The target was a DUF2867 domain-containing protein from Sphingomonadales.

Target sequence: MAGIAACDVPEGSLLAGFGGPEDYRDCFCREVPGTVFLPEYIERFYCSIAFRPERLVLTLMGRGASSKDARALARGETDHIAVWKVIERRDTQILLESAGTGTASWLAVEPLGDGTRLFFGSWVGKPERPVMLALYRLHRLYSRILLGGC

Starting minibinder sequence: MSEEELVKLAIKALKTSDDPFTRYVGEEVLVGYFVEKLFGIDEDIFSSDILKKLISFLKKKLEQ

Co-folded model of the target and the binder:
Amino acid sequence: MAGIAACDVPEGSLLAGFGGPEDYRDCFCREVPGTVFLPEYIERFYCSIAFRPERLVLTLMGRGASSKDARALARGETDHIAVWKVIERRDTQILLESAGTGTASWLAVEPLGDGTRLFFGSWVGKPERPVMLALYRLHRLYSRILLGGC
Amino acid sequence: MSEEELVKLAIKALKTSDDPFTRYVGEEVLVGYFVEKLFGIDEDIFSSDILKKLISFLKKKLEQ
Repeated sequence: MAGIAACDVPEGSLLAGFGGPEDYRDCFCREVPGTVFLPEYIERFYCSIAFRPERLVLTLMGRGASSKDARALARGETDHIAVWKVIERRDTQILLESAGTGTASWLAVEPLGDGTRLFFGSWVGKPERPVMLALYRLHRLYSRILLGGC
Repeated sequence: MSEEELVKLAIKALKTSDDPFTRYVGEEVLVGYFVEKLFGIDEDIFSSDILKKLISFLKKKLEQ
């Protein structure tokens, strides 16, 4: 997971503004060479080798996330993929929630000199639940793996 | 308490639970399991404390 860093949630972002101030949020970033627009980042994220563990789980649930689904989401042709529904999308960021779970995912791009900073962040509305304490370590590990695959 | 028991509970949660959060816990467990198996991650994903908490939660929810 080289080149991946935990970072502050960007001020003014969809992630920062979603939910209440005491909700759980984390954010990870990575710098990649060249200009990467949001549609390309979305496609990389959902089609990456790093996403395969999640894709296997989705397949077991009968809710597969195909490459066609990922491209449709990337192009803005749909407001959902598998178990996620878009809450809000802008030119450089997208916020998705997982069907009533009290969790959301955030993807964003930011120009940085000759390259691009890629963001992956998460929101959890009930952060103090004891079972969530057990899951945060796993979640943060997988978040870094996912971002590293883009 | 074992990872095998946890995985069986997670599958049951995904297939049978009406509670979206219980299904989310099952999903995260299974993702962690596949991350461990497919990528050979050397980190301790399922420590004894984590196993106990996750198994306890899932058993309680699936008995309701």

All structures and binding effects described here were computed rather than measured, and the predictions may be mistaken.

## Step 1: L54K

If L54K was introduced into the starting binder, predicted binding weakened sharply. Binder L54, in helix 3, had packed against target A134 and L135, whereas the variant could not be placed reliably on the target. Lysine probably brought an uncompensated charge into a nonpolar contact. The starting design remained the incumbent.

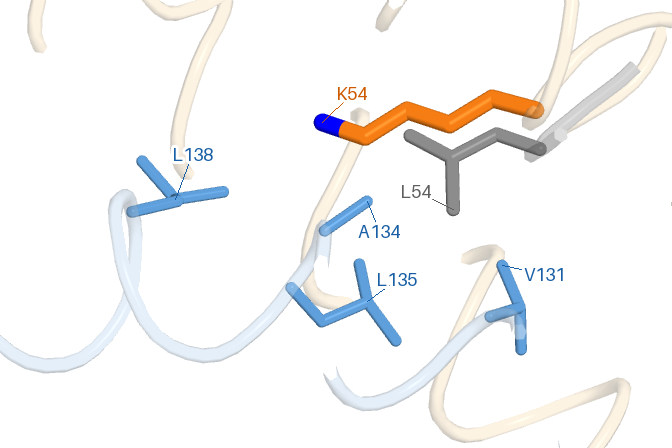
L54K near target V131, A134, L135 and L138, with the old side chain gray, the new one orange and target residues blue. In every panel, a dashed line is a polar contact in that particular model; a bond that most other predictions lack is treated as absent in the text.

## Step 2: L30M

The L30M variant's modelled grip on the target was far looser than the incumbent's. Binder L30, in helix 2, had rested on target V57, and with methionine no dependable binding arrangement emerged. Both side chains are hydrophobic, so the loss of leucine's branched shape may have mattered. The swap was discarded.

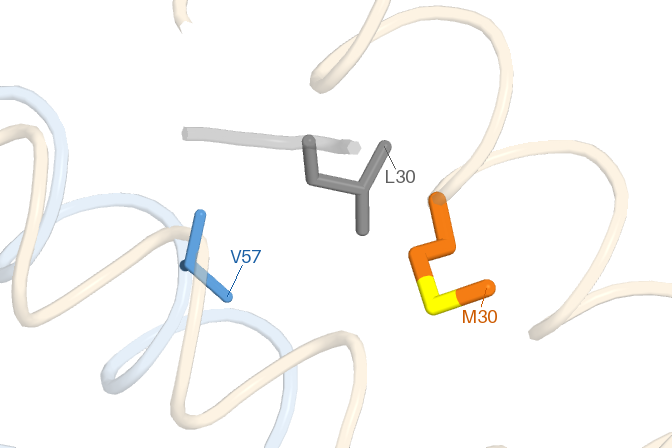
L30M beside target V57, with the variant superimposed on the earlier design's pose.

## Step 3: L30A

The predicted effect of L30A on binding was strongly detrimental. The variant's position on the target became uncertain. Alanine's single methyl group was presumably too short to replace leucine against target V57, or to support the binder's own packing. The incumbent was unchanged.

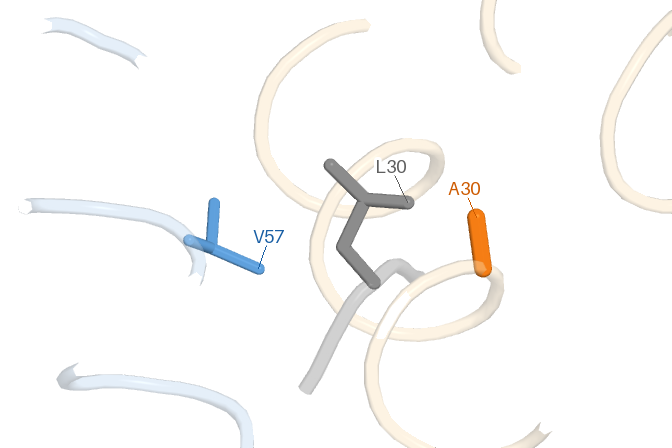
L30A beside target V57.

## Step 4: K15V

Owing to K15V, the modelled complex weakened greatly. Binder K15, in helix 1, had only grazed target L60, so its contacts did not explain why the variant lacked a reliable pose. Valine's poorer fit to helical backbones may have contributed. Lysine was retained.

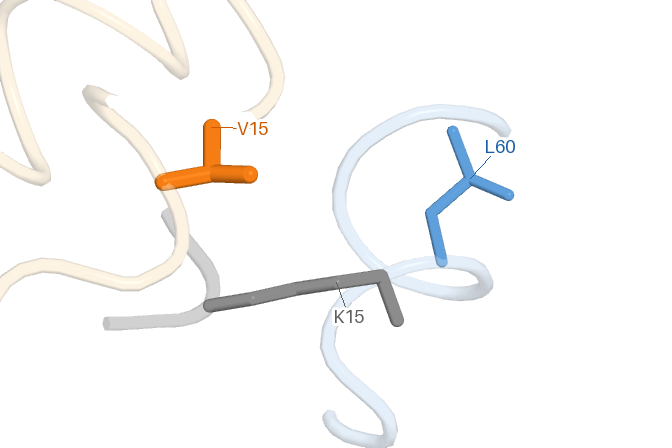
K15V near target L60, with the variant overlaid on the earlier design's pose.

## Step 5: L30R

With L30R introduced, binding was predicted to weaken severely. Arginine put a long, charged side chain where leucine had met the nonpolar target V57, and no convincing complex formed in the model. Flexible, small and charged replacements had now all failed, suggesting a need for leucine's particular size and shape as well as its hydrophobicity. Leucine stayed.

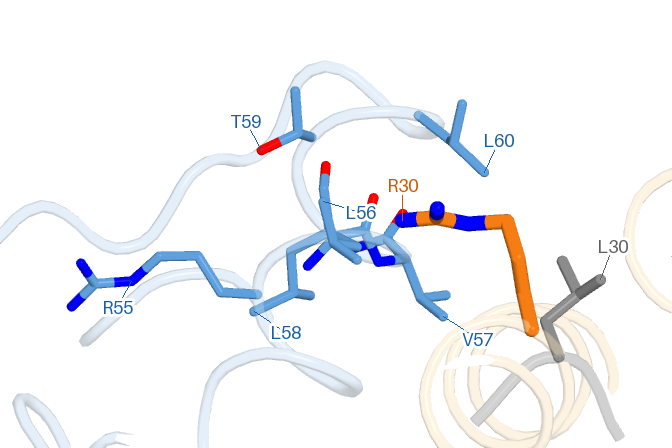
L30R near target R55 through L60, with the variant superimposed on the earlier design's pose.

## Step 6: E27D

The E27D variant's predicted grip was much looser than before. Binder E27, in helix 2, had packed against target E54 and V57 despite sharing a negative charge with the former. The variant had no well-defined placement. Aspartate kept the charge while losing a methylene group, which may have sacrificed packing and helix stability without relieving repulsion. The swap was dropped.

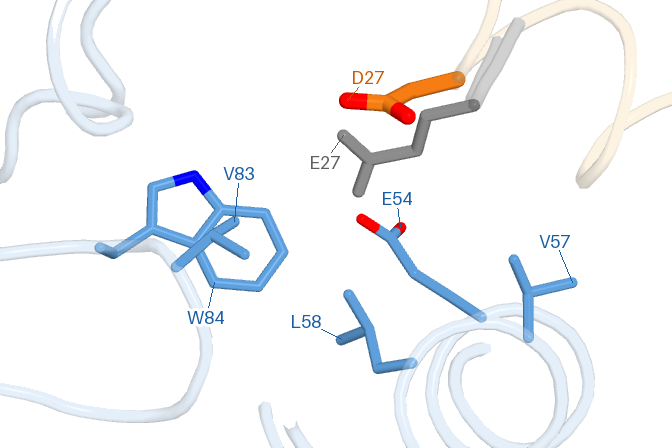
E27D with target E54, V57, L58, V83 and W84.

## Step 7: P20M

The computed effect of P20M on binding was favorable. Binder P20, early in helix 2, had contacted the target loop at G100 and T101, while methionine lay against T101 and G102. Binder F21 gained contacts with target V124 and P127, and binder K15 with target M61. Binder E27 and V31 lost target V57, and binder I41 lost target I145.

A longer, more flexible side chain may have let this end of the helix settle against the target's loops, although the shifts were too widespread to credit one contact. The variant became the incumbent.

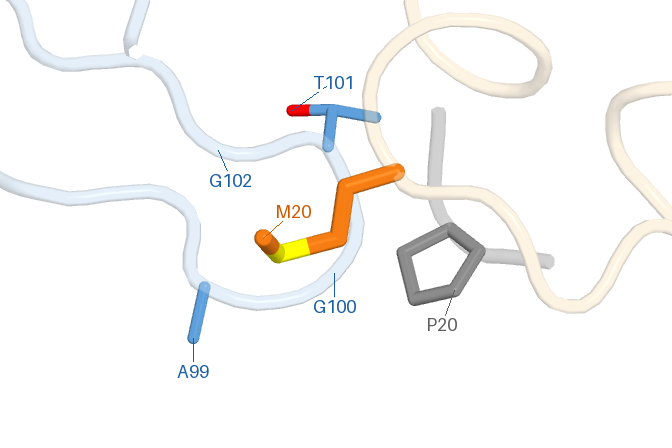
P20M beside target A99, G100, T101 and G102.

## Step 8: K53A

Owing to K53A, the predicted complex weakened. Binder K53, in helix 3, had packed against target P130 and A134, whereas alanine made no consistent contact. Because both partners were nonpolar, lysine's hydrocarbon stem probably mattered more than its charge. The swap was not kept.

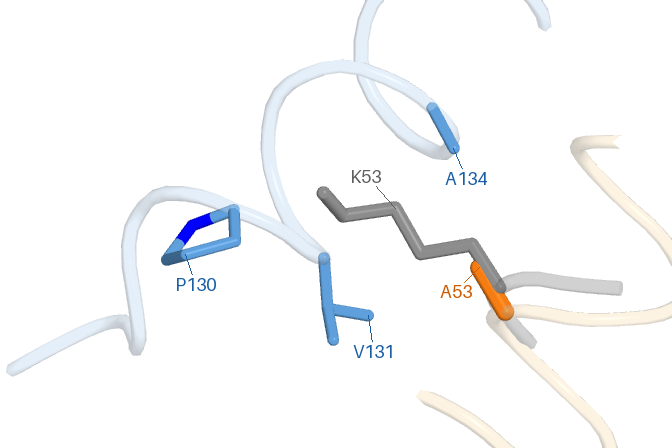
K53A near target P130, V131 and A134.

## Step 9: V29G

When V29G was introduced, predicted binding fell steeply. Binder V29, in helix 2, had made only marginal contact with target L138, yet the variant could not be positioned with confidence. Glycine's flexibility and lack of a side chain may have destabilized the helix that carried much of the interface. The incumbent stood.

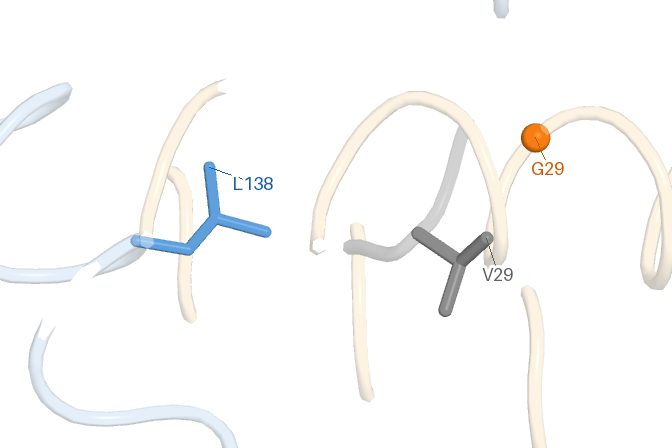
V29G near target L138, with the variant overlaid on the earlier design's pose.

## Step 10: F34L

The F34L variant's computed grip was looser than the incumbent's. Binder F34, in helix 2, had spanned target P53, L56, V57 and L60, but leucine reached only the first two. Binder L38, a turn away, also lost target R52, P53 and L56. In this background, the smaller side chain apparently left the hydrophobic patch less well covered. The variant was set aside.

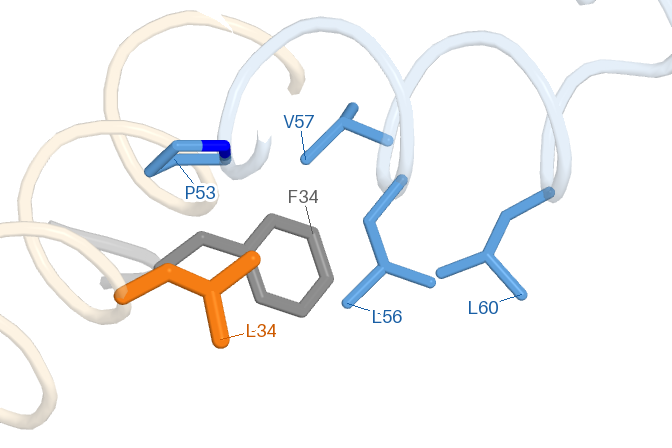
F34L with target P53, L56, V57 and L60.

## Step 11: I50E

The modelled effect of I50E on binding was favorable. Binder I50, in helix 3, had only brushed target A134 and R137. Glutamate packed against the former and made a salt bridge with the latter, so complementary charge plausibly accounted for the gain.

Elsewhere, binder M20 moved from target T101 and G102 to G100, binder F21 gained target R129, binder E27 regained target V57, and binder K15 lost target M61. The new incumbent carried P20M/I50E.

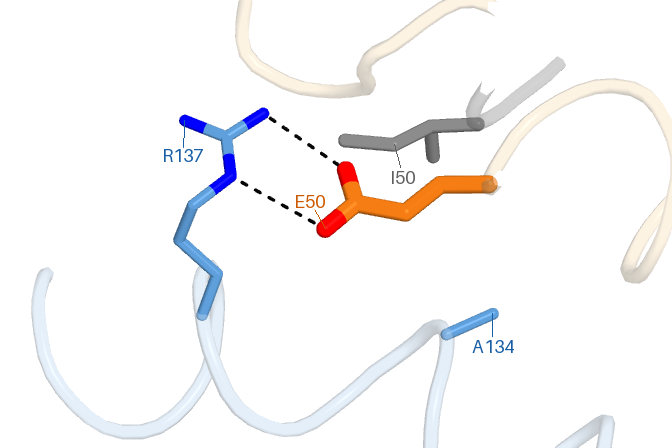
I50E with target A134 and R137.

## Step 12: L54K

Owing to L54K, now made in the P20M/I50E background, the predicted complex weakened drastically. As in step 1, replacing the leucine that lay on target A134 and L135 left no trustworthy pose. The intervening swaps evidently had not made this nonpolar site tolerant of lysine, and leucine was again retained.

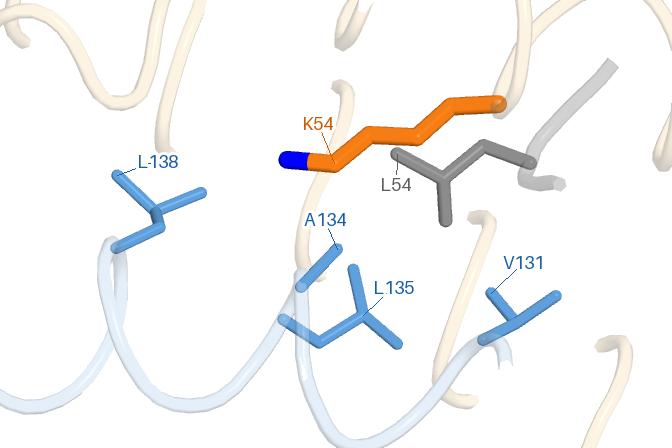
L54K near target V131, A134, L135 and L138.

## Step 13: Y24T/E27V

If Y24T/E27V was introduced into helix 2, modelled binding weakened. Binder Y24 had covered target T101, T103 and M132, while threonine kept only T101. Valine at binder position 27 removed the like-charge pairing with target E54 and still touched target V57, but lost target M61. Binder F34 also lost target L60, and binder F39 lost target A50.

Reduced packing may have outweighed any electrostatic relief, but neither swap could be blamed alone. Neither was carried forward.

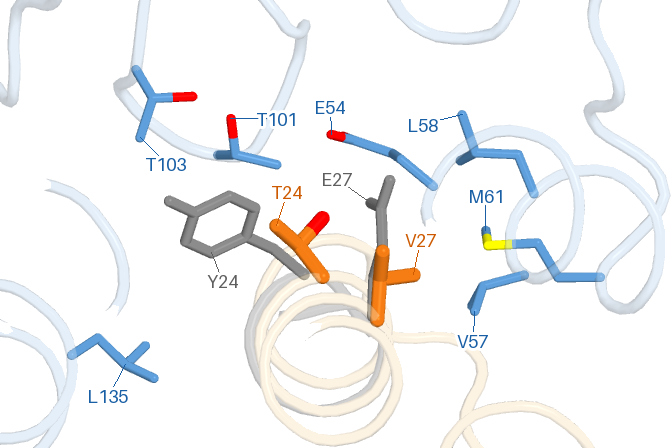
Y24T/E27V with target E54, V57, M61, T101 and T103.

## Step 14: F57L

The F57L variant's grip was predicted to be looser than before. Binder F57, in helix 3, had packed on target V131, which leucine scarcely reached. Binder F21 and V25 also lost that valine, and binder M20 lost target G100.

Binder F21 gained target K126, binder Y24 gained target V124, and binder R23 hydrogen-bonded to the backbone of target G100, but these additions did not compensate. The aromatic ring probably helped hold a hydrophobic cluster around target V131, and it stayed in the incumbent.

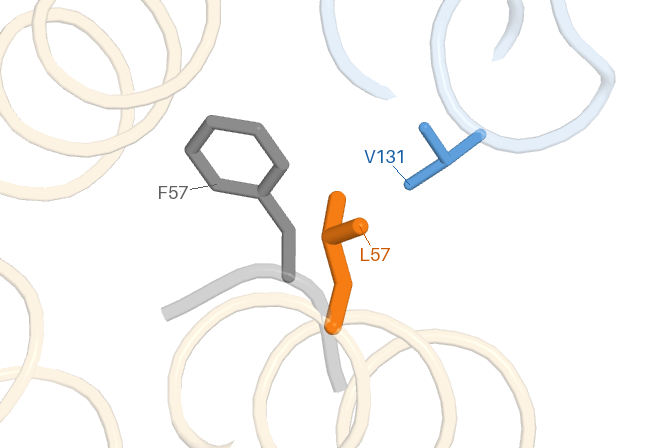
F57L beside target V131.

## Step 15: F21W/E27D

The computed effect of F21W/E27D on binding was highly detrimental. In helix 2, binder F21 had contacted target R129, V131 and M132, and binder E27 had contacted target V57 and M61. The variant had no reliable pose. Tryptophan may have been too bulky, but E27D alone had caused a similar failure in step 6, so the larger ring could not be judged separately. Both swaps were discarded.

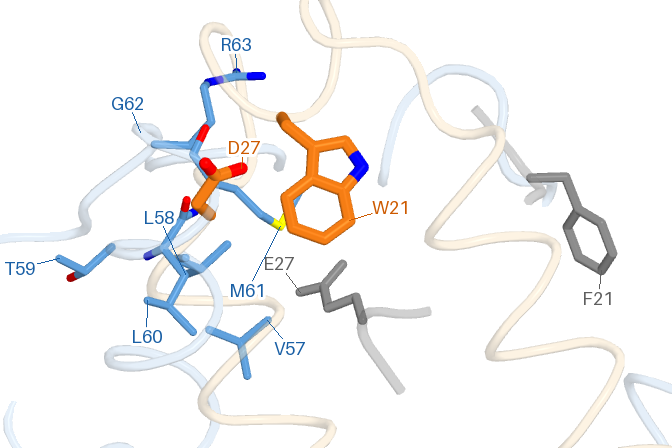
F21W/E27D with target V57 through R63, the variant superimposed on the earlier design's pose.

## Step 16: V31T/F34L

Owing to V31T/F34L, the predicted complex strengthened. In helix 2, threonine at binder position 31 kept valine's contacts with target E54 and Y142 and exchanged target V57 for P53. Leucine at binder position 34 again touched only target P53 and L56. Binder R23 gained target M61, binder E27 gained packing on target E54, and binder I41 gained target L141.

Threonine resembles valine in shape, and its hydroxyl may have suited the polar groups of target E54 and Y142. However, V31T was never tested alone, and F34L had been unfavorable before I50E was present, so the gain could be assigned only to the pair in this background. Both swaps were kept.

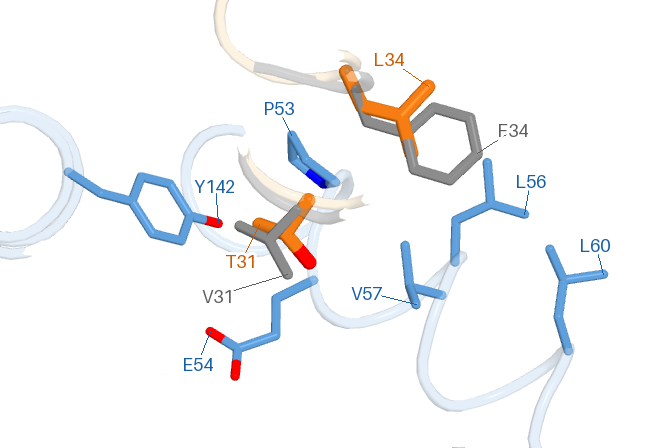
V31T/F34L with target P53, E54, L56, V57, L60 and Y142.

## Design preferences of the target

The best design carried P20M/V31T/F34L/I50E and was predicted to bind far better than the starting binder, with a confidently modelled interface.

Final sequence: MSEEELVKLAIKALKTSDDMFTRYVGEEVLTGYLVEKLFGIDEDIFSSDELKKLISFLKKKLEQ

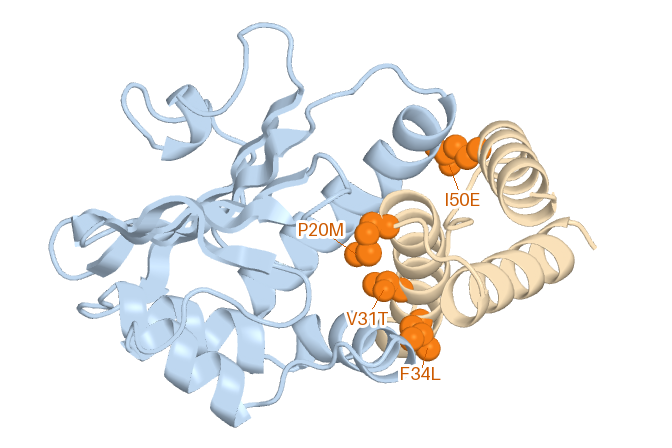
The final complex, with the target pale blue, the binder pale orange and side chains that differ from the start as orange spheres.

The predictions favored a largely hydrophobic interface carried by binder helices 2 and 3. On helix 2, they preferred methionine over proline at position 20, beside target G100, and leucine at 30, against target V57. Aromatic binder F21 and Y24 covered target T101 and M132, although neither was varied alone. Binder T31 and L34 were favored together near target P53, where the untested binder V35, L38 and F39 also packed.

On helix 3, the predictions favored an acidic side chain at binder position 50 to pair with target R137, which also hydrogen-bonded to the binder's backbone at D44 and I45. They preferred a long side chain at binder position 53 over target P130 and A134, leucine at 54 on target A134 and L135, and an aromatic ring at 57 on target V131.

The predictions disfavored lysine at binder position 54, every replacement tried at 30, and shortening binder E27 despite its proximity to target E54. They also argued against valine at binder position 15 and glycine at 29, where slight contact with the target did not mean freedom to substitute.